# Nanobody variants against a Raineyella proteic killer suppression protein

The target is the proteic killer suppression protein from Raineyella, possibly a single domain of it.

Target sequence: MRAVDKRLERLANDDAARTKQLGAQAARRLLLRINELKSCSSEAELRAGPGNWHPVLHDWPGCLAGRVSGDFRIIVELMNDGEPYWLIKEIGHAYEH

Starting nanobody, numbered sequentially along the chain: QVQLVESGGGLAKPGGSLRLSCVATGTFRSINIMGWYRQAPGKDRELVAEIYSSGTIIYADSVKGRFTISRDDAKNAVYLQMSDLKSEDTAVYYCNILLQPANGPPHLLGEYWGQGTRVTVSS

Predicted structure:
């Protein structure tokens, strides 16, 4: 599991930063999504789980969105450059273009 | 399979103290987050305090300096020492635990809630 920038990497890995930036409820939901990503190695496996993971065809082709809170989402892409890994592309209001 | 057993609630006077306890029982691998939420009548449930397996502790601003959270991983227990109680602390307090269940993929967390314990602070 990797992230496209250091802000997203910190949100994925730093318990205090996650809560400070998102508040406790959203931070807890994001932690749930992060651990689902660590436990799944395919889109089918991820979508079968509890995170309400869905494709985002127009704004994020080839990506899945997982629910964090109301309109807050985590956007990921399954990468394969030898081994599969999840790339975190955004955490925020993914549908608000 | 996982049950949370809460204790320690009750009636207190302003300025008093209470200690809440919650023990996770059953079959599971590891506990990530242990904490306490509270809900007063007519209000949304709110975080009071939580403690991560990393040692990170988060308090609501309204309880900082008055409440202390701790955990005992050998007993799978979390504690909330409440001091200098105020009438606004009156609520039902819920134990909340995020843990890795025994029967699931590695790293997947489940969320568990206690039944709630009532704390009443009245003059």

All structures and binding outcomes described here are computed predictions, not measurements.

1. The first variant is Pro106Thr/His107Tyr, in CDR3 of the starting nanobody. Pro106 only grazes target Ser39, while His107 rests against target Lys38. The variant is predicted to bind worse, so the starting design remains the template, the best design so far and the basis for the next substitutions. No reliable binding pose emerges. Losing proline's stiffness or enlarging the neighboring ring could disturb the loop, but the two effects cannot be separated.

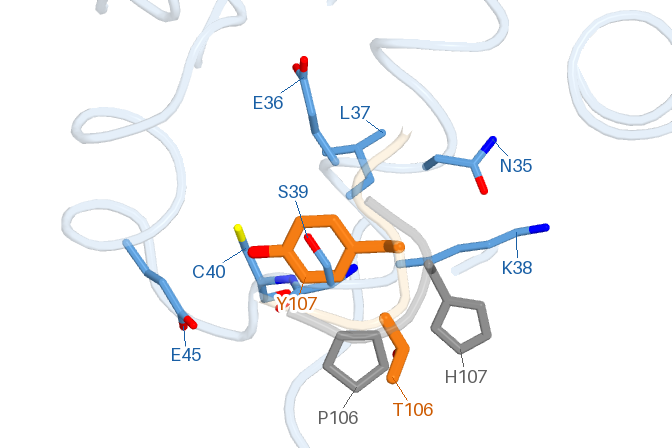
Pro106Thr/His107Tyr is overlaid on the template's pose near target Lys38 and Ser39, with old side chains gray, new ones orange and target residues blue. Here and below, any dashes link polar atoms that lie close in one sampled model; a bond that most other predictions lack is treated as absent in the text.

2. Tyr52His/Leu108Arg alters a CDR2 residue that lies against target Asp15 and a CDR3 residue that touches target Glu36. Predicted binding is about the same, and the template is kept. His52 still meets Asp15, and Arg108 retains Glu36 while reaching target Pro50 and hydrogen bonding to target Ser39. Both substitutions may be tolerated, or their effects may cancel.

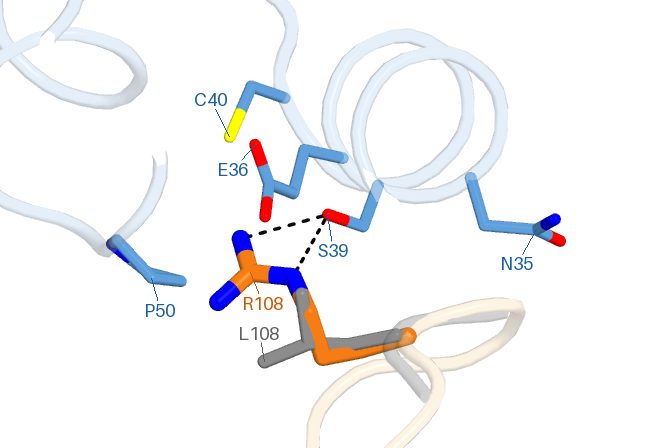
Leu108Arg is shown with target Glu36, Ser39 and Pro50.

3. Asn32Ile puts a hydrophobic side chain in CDR1, where the asparagine brushes target Leu31. The variant comes out roughly level in the prediction and is not adopted. Ile32 makes the same marginal contact, which suggests that the position is too peripheral to benefit. Elsewhere, the binder's framework Tyr37 loses its hydrogen bond and packing with target Arg28, at no evident net cost.

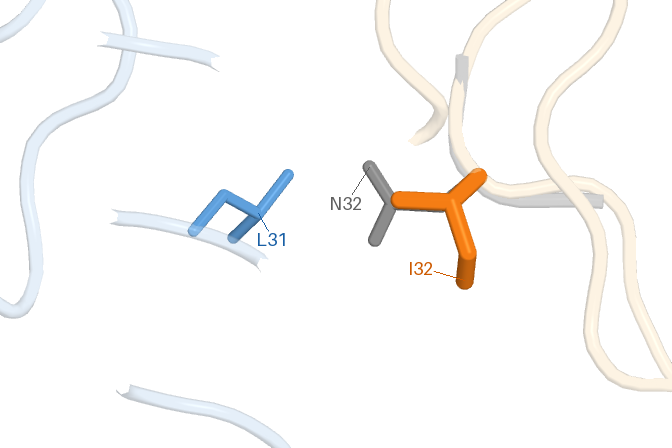
Asn32Ile appears beside target Leu31.

4. Ile58Asn replaces a CDR2 isoleucine that leans on target Thr19. The modelled interaction gets stronger, and this variant becomes the template. Asn58 stays against Thr19 and adds a hydrogen bond to it. An amide of similar size probably suits threonine, which has a polar hydroxyl, better than a purely hydrocarbon side chain does.

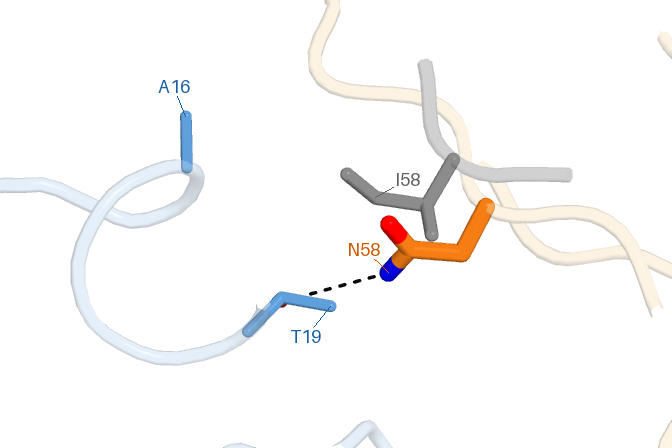
Ile58Asn is shown with target Ala16 and Thr19.

5. Tyr52Glu/Asn58Phe changes two CDR2 residues. In the new template, Tyr52 touches target Asp15 and Leu31, and Asn58 bonds to target Thr19. The variant falls far behind in the prediction, with no dependable pose, and is dropped. A carboxylate near Asp15 would plausibly be repelled, and phenylalanine cannot make the amide's hydrogen bond, so either change may contribute.

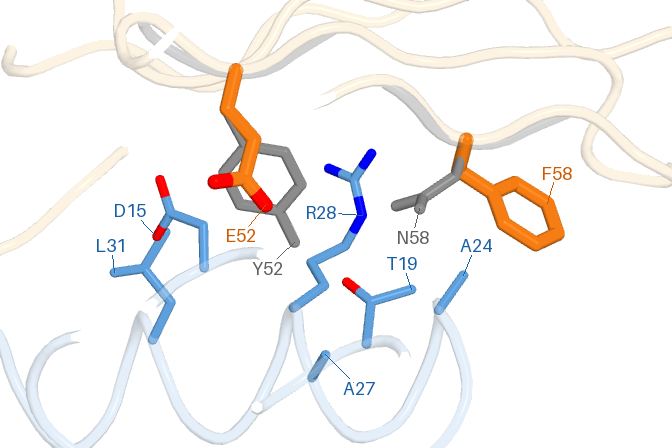
Tyr52Glu/Asn58Phe is overlaid on the template's pose near target Asp15, Thr19 and Leu31.

6. Tyr52Lys/His107Thr removes two rings: the tyrosine against target Asp15 and Leu31, and the histidine against target Lys38. The pair is predicted to destabilize the complex greatly and is not kept. The new contacts are uncertain. Lysine could in principle pair with Asp15, but any such attraction apparently fails to make up for what the two rings provide.

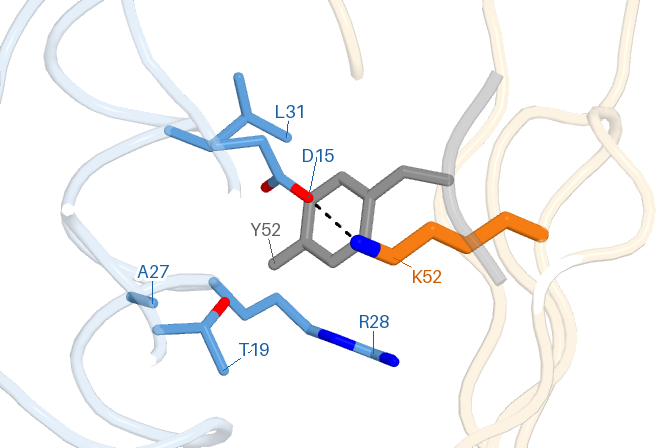
Tyr52Lys is shown among target Asp15, Arg28 and Leu31.

7. Ile33Lys introduces a positive charge in CDR1, where the isoleucine sits against target Leu31. This variant is predicted to bind much worse, leaving the template unchanged. It cannot be placed on the target with confidence. The likely cost is the loss of a hydrophobic pairing, perhaps compounded by repulsion from nearby target Arg28.

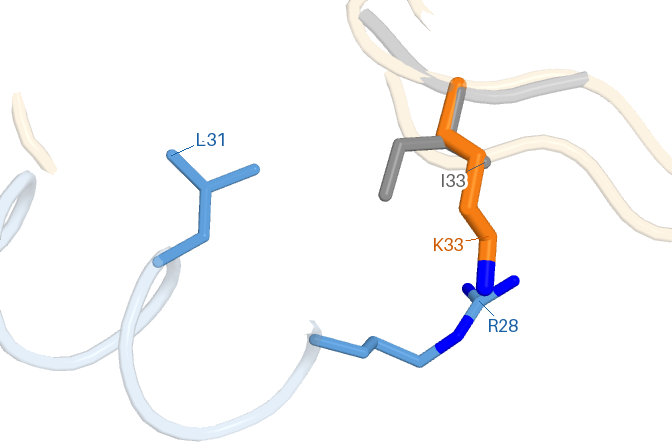
Ile33Lys is overlaid on the template's pose beside target Arg28 and Leu31.

8. Tyr52Pro exchanges the aromatic side chain that meets target Asp15 and Leu31 for a compact ring tied to the backbone. The modelled interaction gets much weaker, and the substitution is discarded. No trustworthy pose is available. Proline lacks tyrosine's reach and has no backbone amide hydrogen, so it may both leave a gap and distort CDR2.

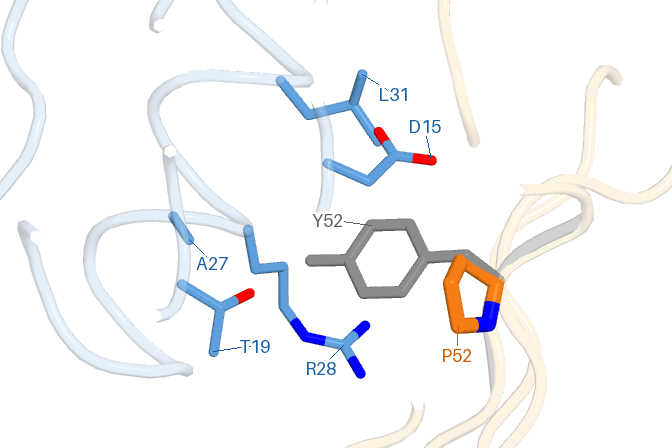
Tyr52Pro is superimposed on the template's pose near target Asp15 and Leu31.

9. Ile33Glu places a negative charge at the CDR1 position that contacts target Leu31. The variant comes out far behind in the prediction and is set aside, without a settled binding mode. Glutamate might seem a good partner for nearby target Arg28, yet it fares badly, as lysine does. With both charges disfavored, the simpler inference is that position 33 needs a nonpolar surface against Leu31.

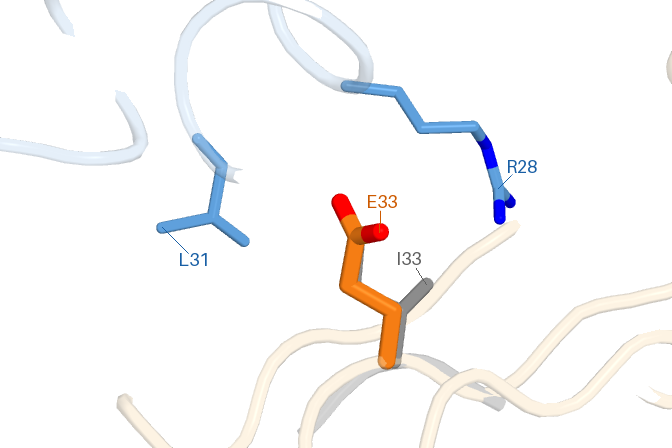
Ile33Glu is superimposed on the template's pose beside target Arg28 and Leu31.

10. Ile33Arg/Tyr52Arg replaces two residues that touch target Leu31, the tyrosine also meeting target Asp15. Predicted binding is much worse, so the template stands. The pose is unresolved. Long, charged side chains probably cover the leucine poorly, in line with the single substitutions at position 33, although each arginine's share of the loss is unknown.

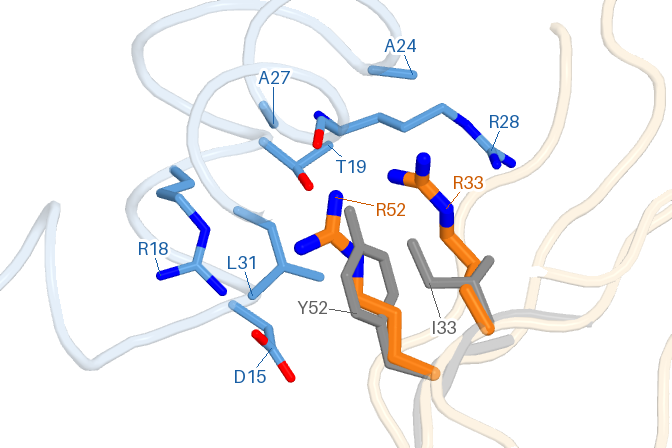
Ile33Arg/Tyr52Arg is overlaid on the template's pose near target Asp15, Arg28 and Leu31.

11. In Tyr52His/Leu109Ile, the outgoing tyrosine contacts target Asp15 and Leu31, and the outgoing CDR3 leucine lies on target Leu31 and Leu32. The combination is predicted to destabilize the complex severely and is not carried forward. It yields no reliable pose. Because His52 appears in variant 2 without a net penalty, suspicion falls on Ile109, whose branch close to the backbone may fit the target helix poorly. Variant 2 differs at other positions too, so this is tentative.

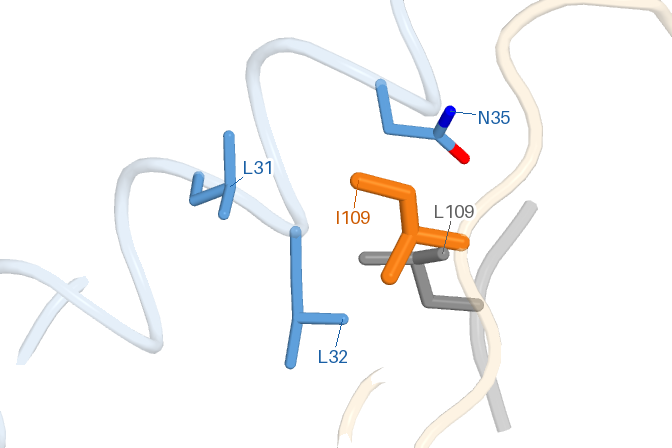
Leu109Ile is shown with target Leu31, Leu32 and Asn35.

12. Tyr52Arg/Ser54Tyr alters two CDR2 partners of target Asp15. The tyrosine lies against it and target Leu31, while the serine hydrogen bonds to it. The modelled interaction becomes far weaker, and the template is retained. Without a dependable pose, the reason is conjecture: a bulky ring may not reproduce serine's short hydrogen bond, and arginine may not replace the aromatic packing.

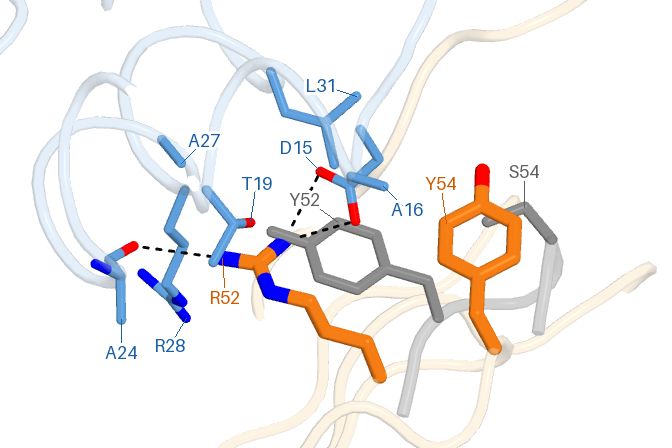
Tyr52Arg/Ser54Tyr appears with target Asp15, Ala16, Thr19 and Leu31.

13. Tyr52Asn puts a small, neutral amide in place of the ring that spans target Asp15 and Leu31. The variant is predicted to bind far worse and is dropped. Its placement is uncertain. Since this single substitution brings neither a charge nor proline's backbone constraint, it suggests that the size and flat surface of the ring themselves matter.

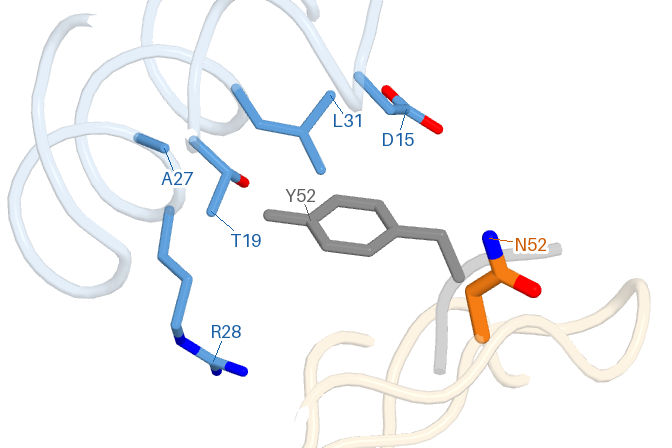
Tyr52Asn is shown among target Asp15, Thr19 and Leu31.

14. Asn32Tyr/Tyr52Ser adds a ring where the asparagine skims target Leu31 and removes the one touching target Asp15 and Leu31. It lands far behind the template in the prediction and is not kept. No convincing pose emerges. The result fits a need for a ring at position 52 that one at position 32 cannot meet, though Tyr32 may carry its own penalty.

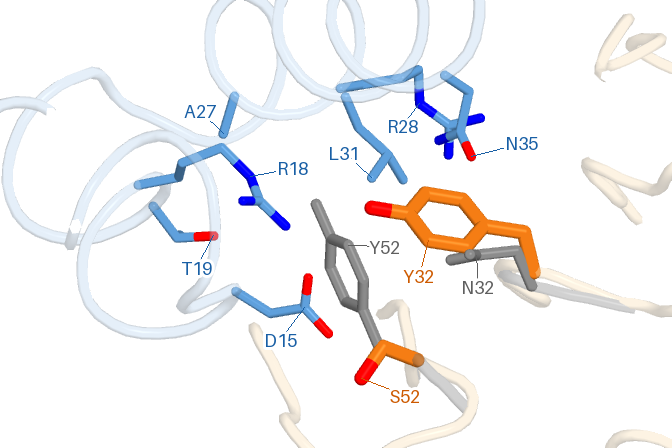
Asn32Tyr/Tyr52Ser is overlaid on the template's pose near target Asp15, Leu31 and Asn35.

15. Thr56Tyr/Glu111Gln changes a CDR2 threonine resting on target Asp15 and Ala16, and a CDR3 glutamate that forms a salt bridge with target Arg28. The pair is predicted to stabilize the complex and joins Asn58 in the template. Tyr56 keeps the threonine's contacts and extends to target Thr19, while binder Asn58 loses its hydrogen bond and close packing there. Gln111 holds Arg28 through a neutral hydrogen bond. Broader coverage by the ring is a plausible source of the gain, but this variant isolates neither substitution.

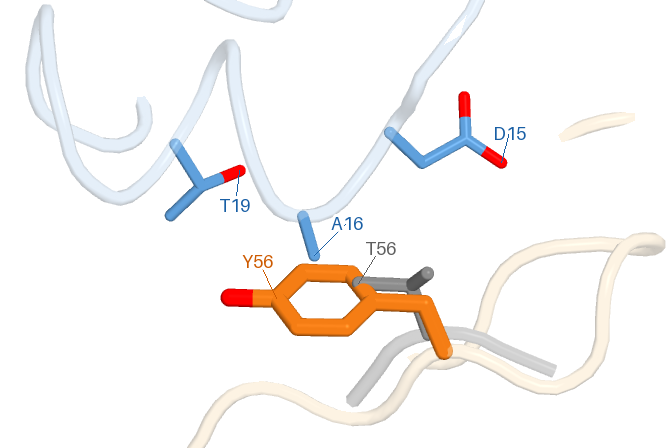
Thr56Tyr is shown with target Asp15, Ala16 and Thr19.

16. Tyr56Asn shortens the side chain that now lies across target Asp15, Ala16 and Thr19. The variant comes out behind in the prediction, so Tyr56 stays. Asn56 touches Asp15 and Ala16 but no longer Thr19, and binder Leu109 loses target Leu32. Binder Asn58 regains its bond and packing with Thr19, and binder Tyr37 hydrogen bonds to target Arg28. The ring's coverage seems to be worth more than these recovered bonds.

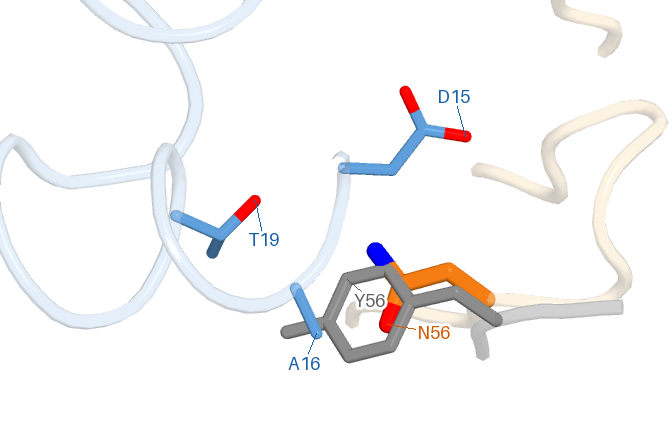
Tyr56Asn appears beside target Asp15, Ala16 and Thr19.

17. Tyr52His/Leu109Ile recurs on the current template, where Tyr52 meets target Asp15 and Leu109 nestles against target Leu31, Leu32 and Asn35. The modelled interaction gets much weaker, and neither substitution is adopted. This time the contacts can be read. His52 keeps Asp15, while Ile109 keeps Leu32 and Asn35 but loses Leu31. A hydrogen bond gained between binder Tyr37 and target Arg28 does not compensate. This supports, without proving, the idea that leucine's shape is needed to reach Leu31.

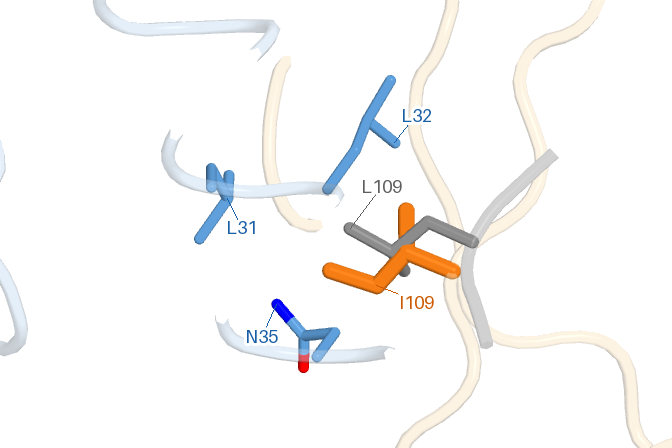
Leu109Ile is drawn with target Leu31, Leu32 and Asn35.

18. Ser54Gly/Asn58Phe replaces the serine that hydrogen bonds to target Asp15 and an asparagine that now only brushes target Thr19 and Ala24. The variant is predicted to bind worse, and the template holds. Phe58 settles against Thr19 and Ala24, whereas Gly54 has no consistent contact. The lost hydrogen bond, or a more flexible loop, may outweigh the added packing, although Phe58 could itself be unfavorable.

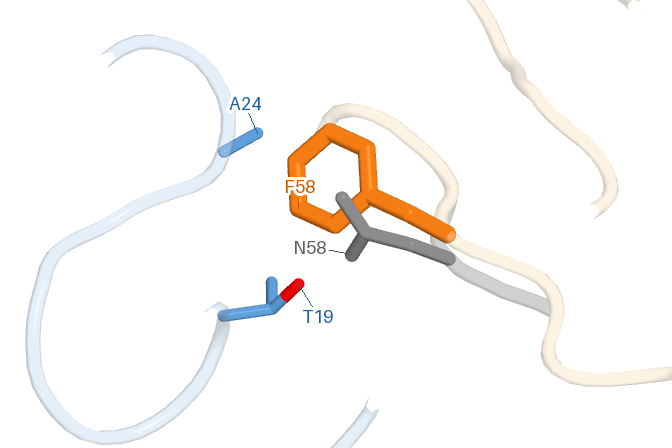
Asn58Phe is shown with target Thr19 and Ala24.

19. Glu50Val/Pro106Met exchanges a CDR2 glutamate, salt-bridged to target Arg28, and the CDR3 proline that lightly touches target Ser39. The variant comes out far behind in the prediction and is discarded. It has no reliable pose. Valine cannot balance the arginine's charge, which is a likely cost, but the proline is also replaced in variant 1 and its loss may contribute in both cases.

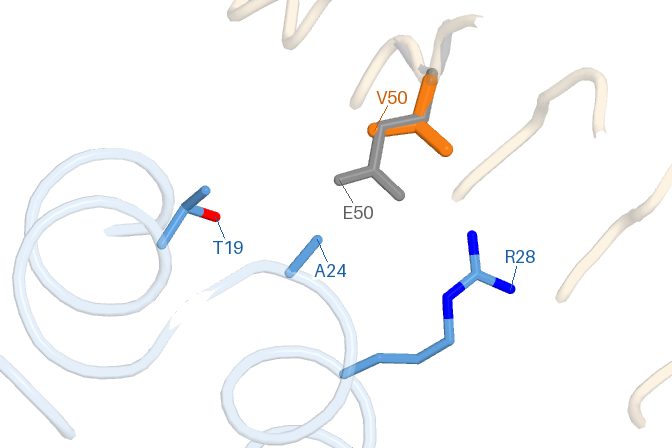
Glu50Val is overlaid on the template's pose near target Thr19, Ala24 and Arg28.

The best design overall is variant 15, which carries Thr56Tyr/Ile58Asn/Glu111Gln relative to the start. It is predicted to bind far better than the starting nanobody, and its interface is modelled with moderate confidence.

Final sequence: QVQLVESGGGLAKPGGSLRLSCVATGTFRSINIMGWYRQAPGKDRELVAEIYSSGYINYADSVKGRFTISRDDAKNAVYLQMSDLKSEDTAVYYCNILLQPANGPPHLLGQYWGQGTRVTVSS

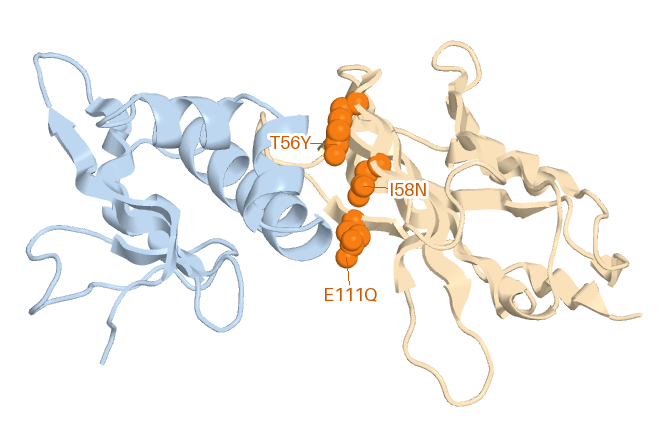
The whole final complex shows the target in pale blue and the binder in pale orange, with side chains that differ from the start as orange spheres.

On this helical face of the target, the predictions favor well-fitted nonpolar side chains around target Leu31 and Leu32. Binder Ile33 and Leu109 fill that role. Around target Asp15, Ala16 and Thr19, they favor aromatic rings at binder positions 52 and 56, with a small hydrogen bond donor, serine, at 54. Tyrosine suits both ring positions, and histidine may be tolerable at 52. Asparagine is preferred to isoleucine at 58, although that comparison precedes Tyr56 and its hydrogen bond is absent from the final model.

Target Arg28 is held by a salt bridge from binder Glu50, hydrogen bonds from binder Asn96 and Gln111, and packing from binder Leu98. An acid at 50 appears worth keeping, while a neutral amide serves at 111. Positions 96 and 98 are untested. Binder His107 and Leu108 extend the interface to target Glu36, Lys38 and Ser39, and positions 108 and 32 show some room for variation.

The predictions argue most directly against a charge of either sign at binder position 33 and against losing the rings at 52 and 56. With less certainty, because the substitutions come in pairs, they also disfavor isoleucine at 109 and replacement of binder Glu50, Ser54, Pro106 or His107. They give no support for trading close-fitting packing for a charge merely because an opposite charge lies nearby on the target.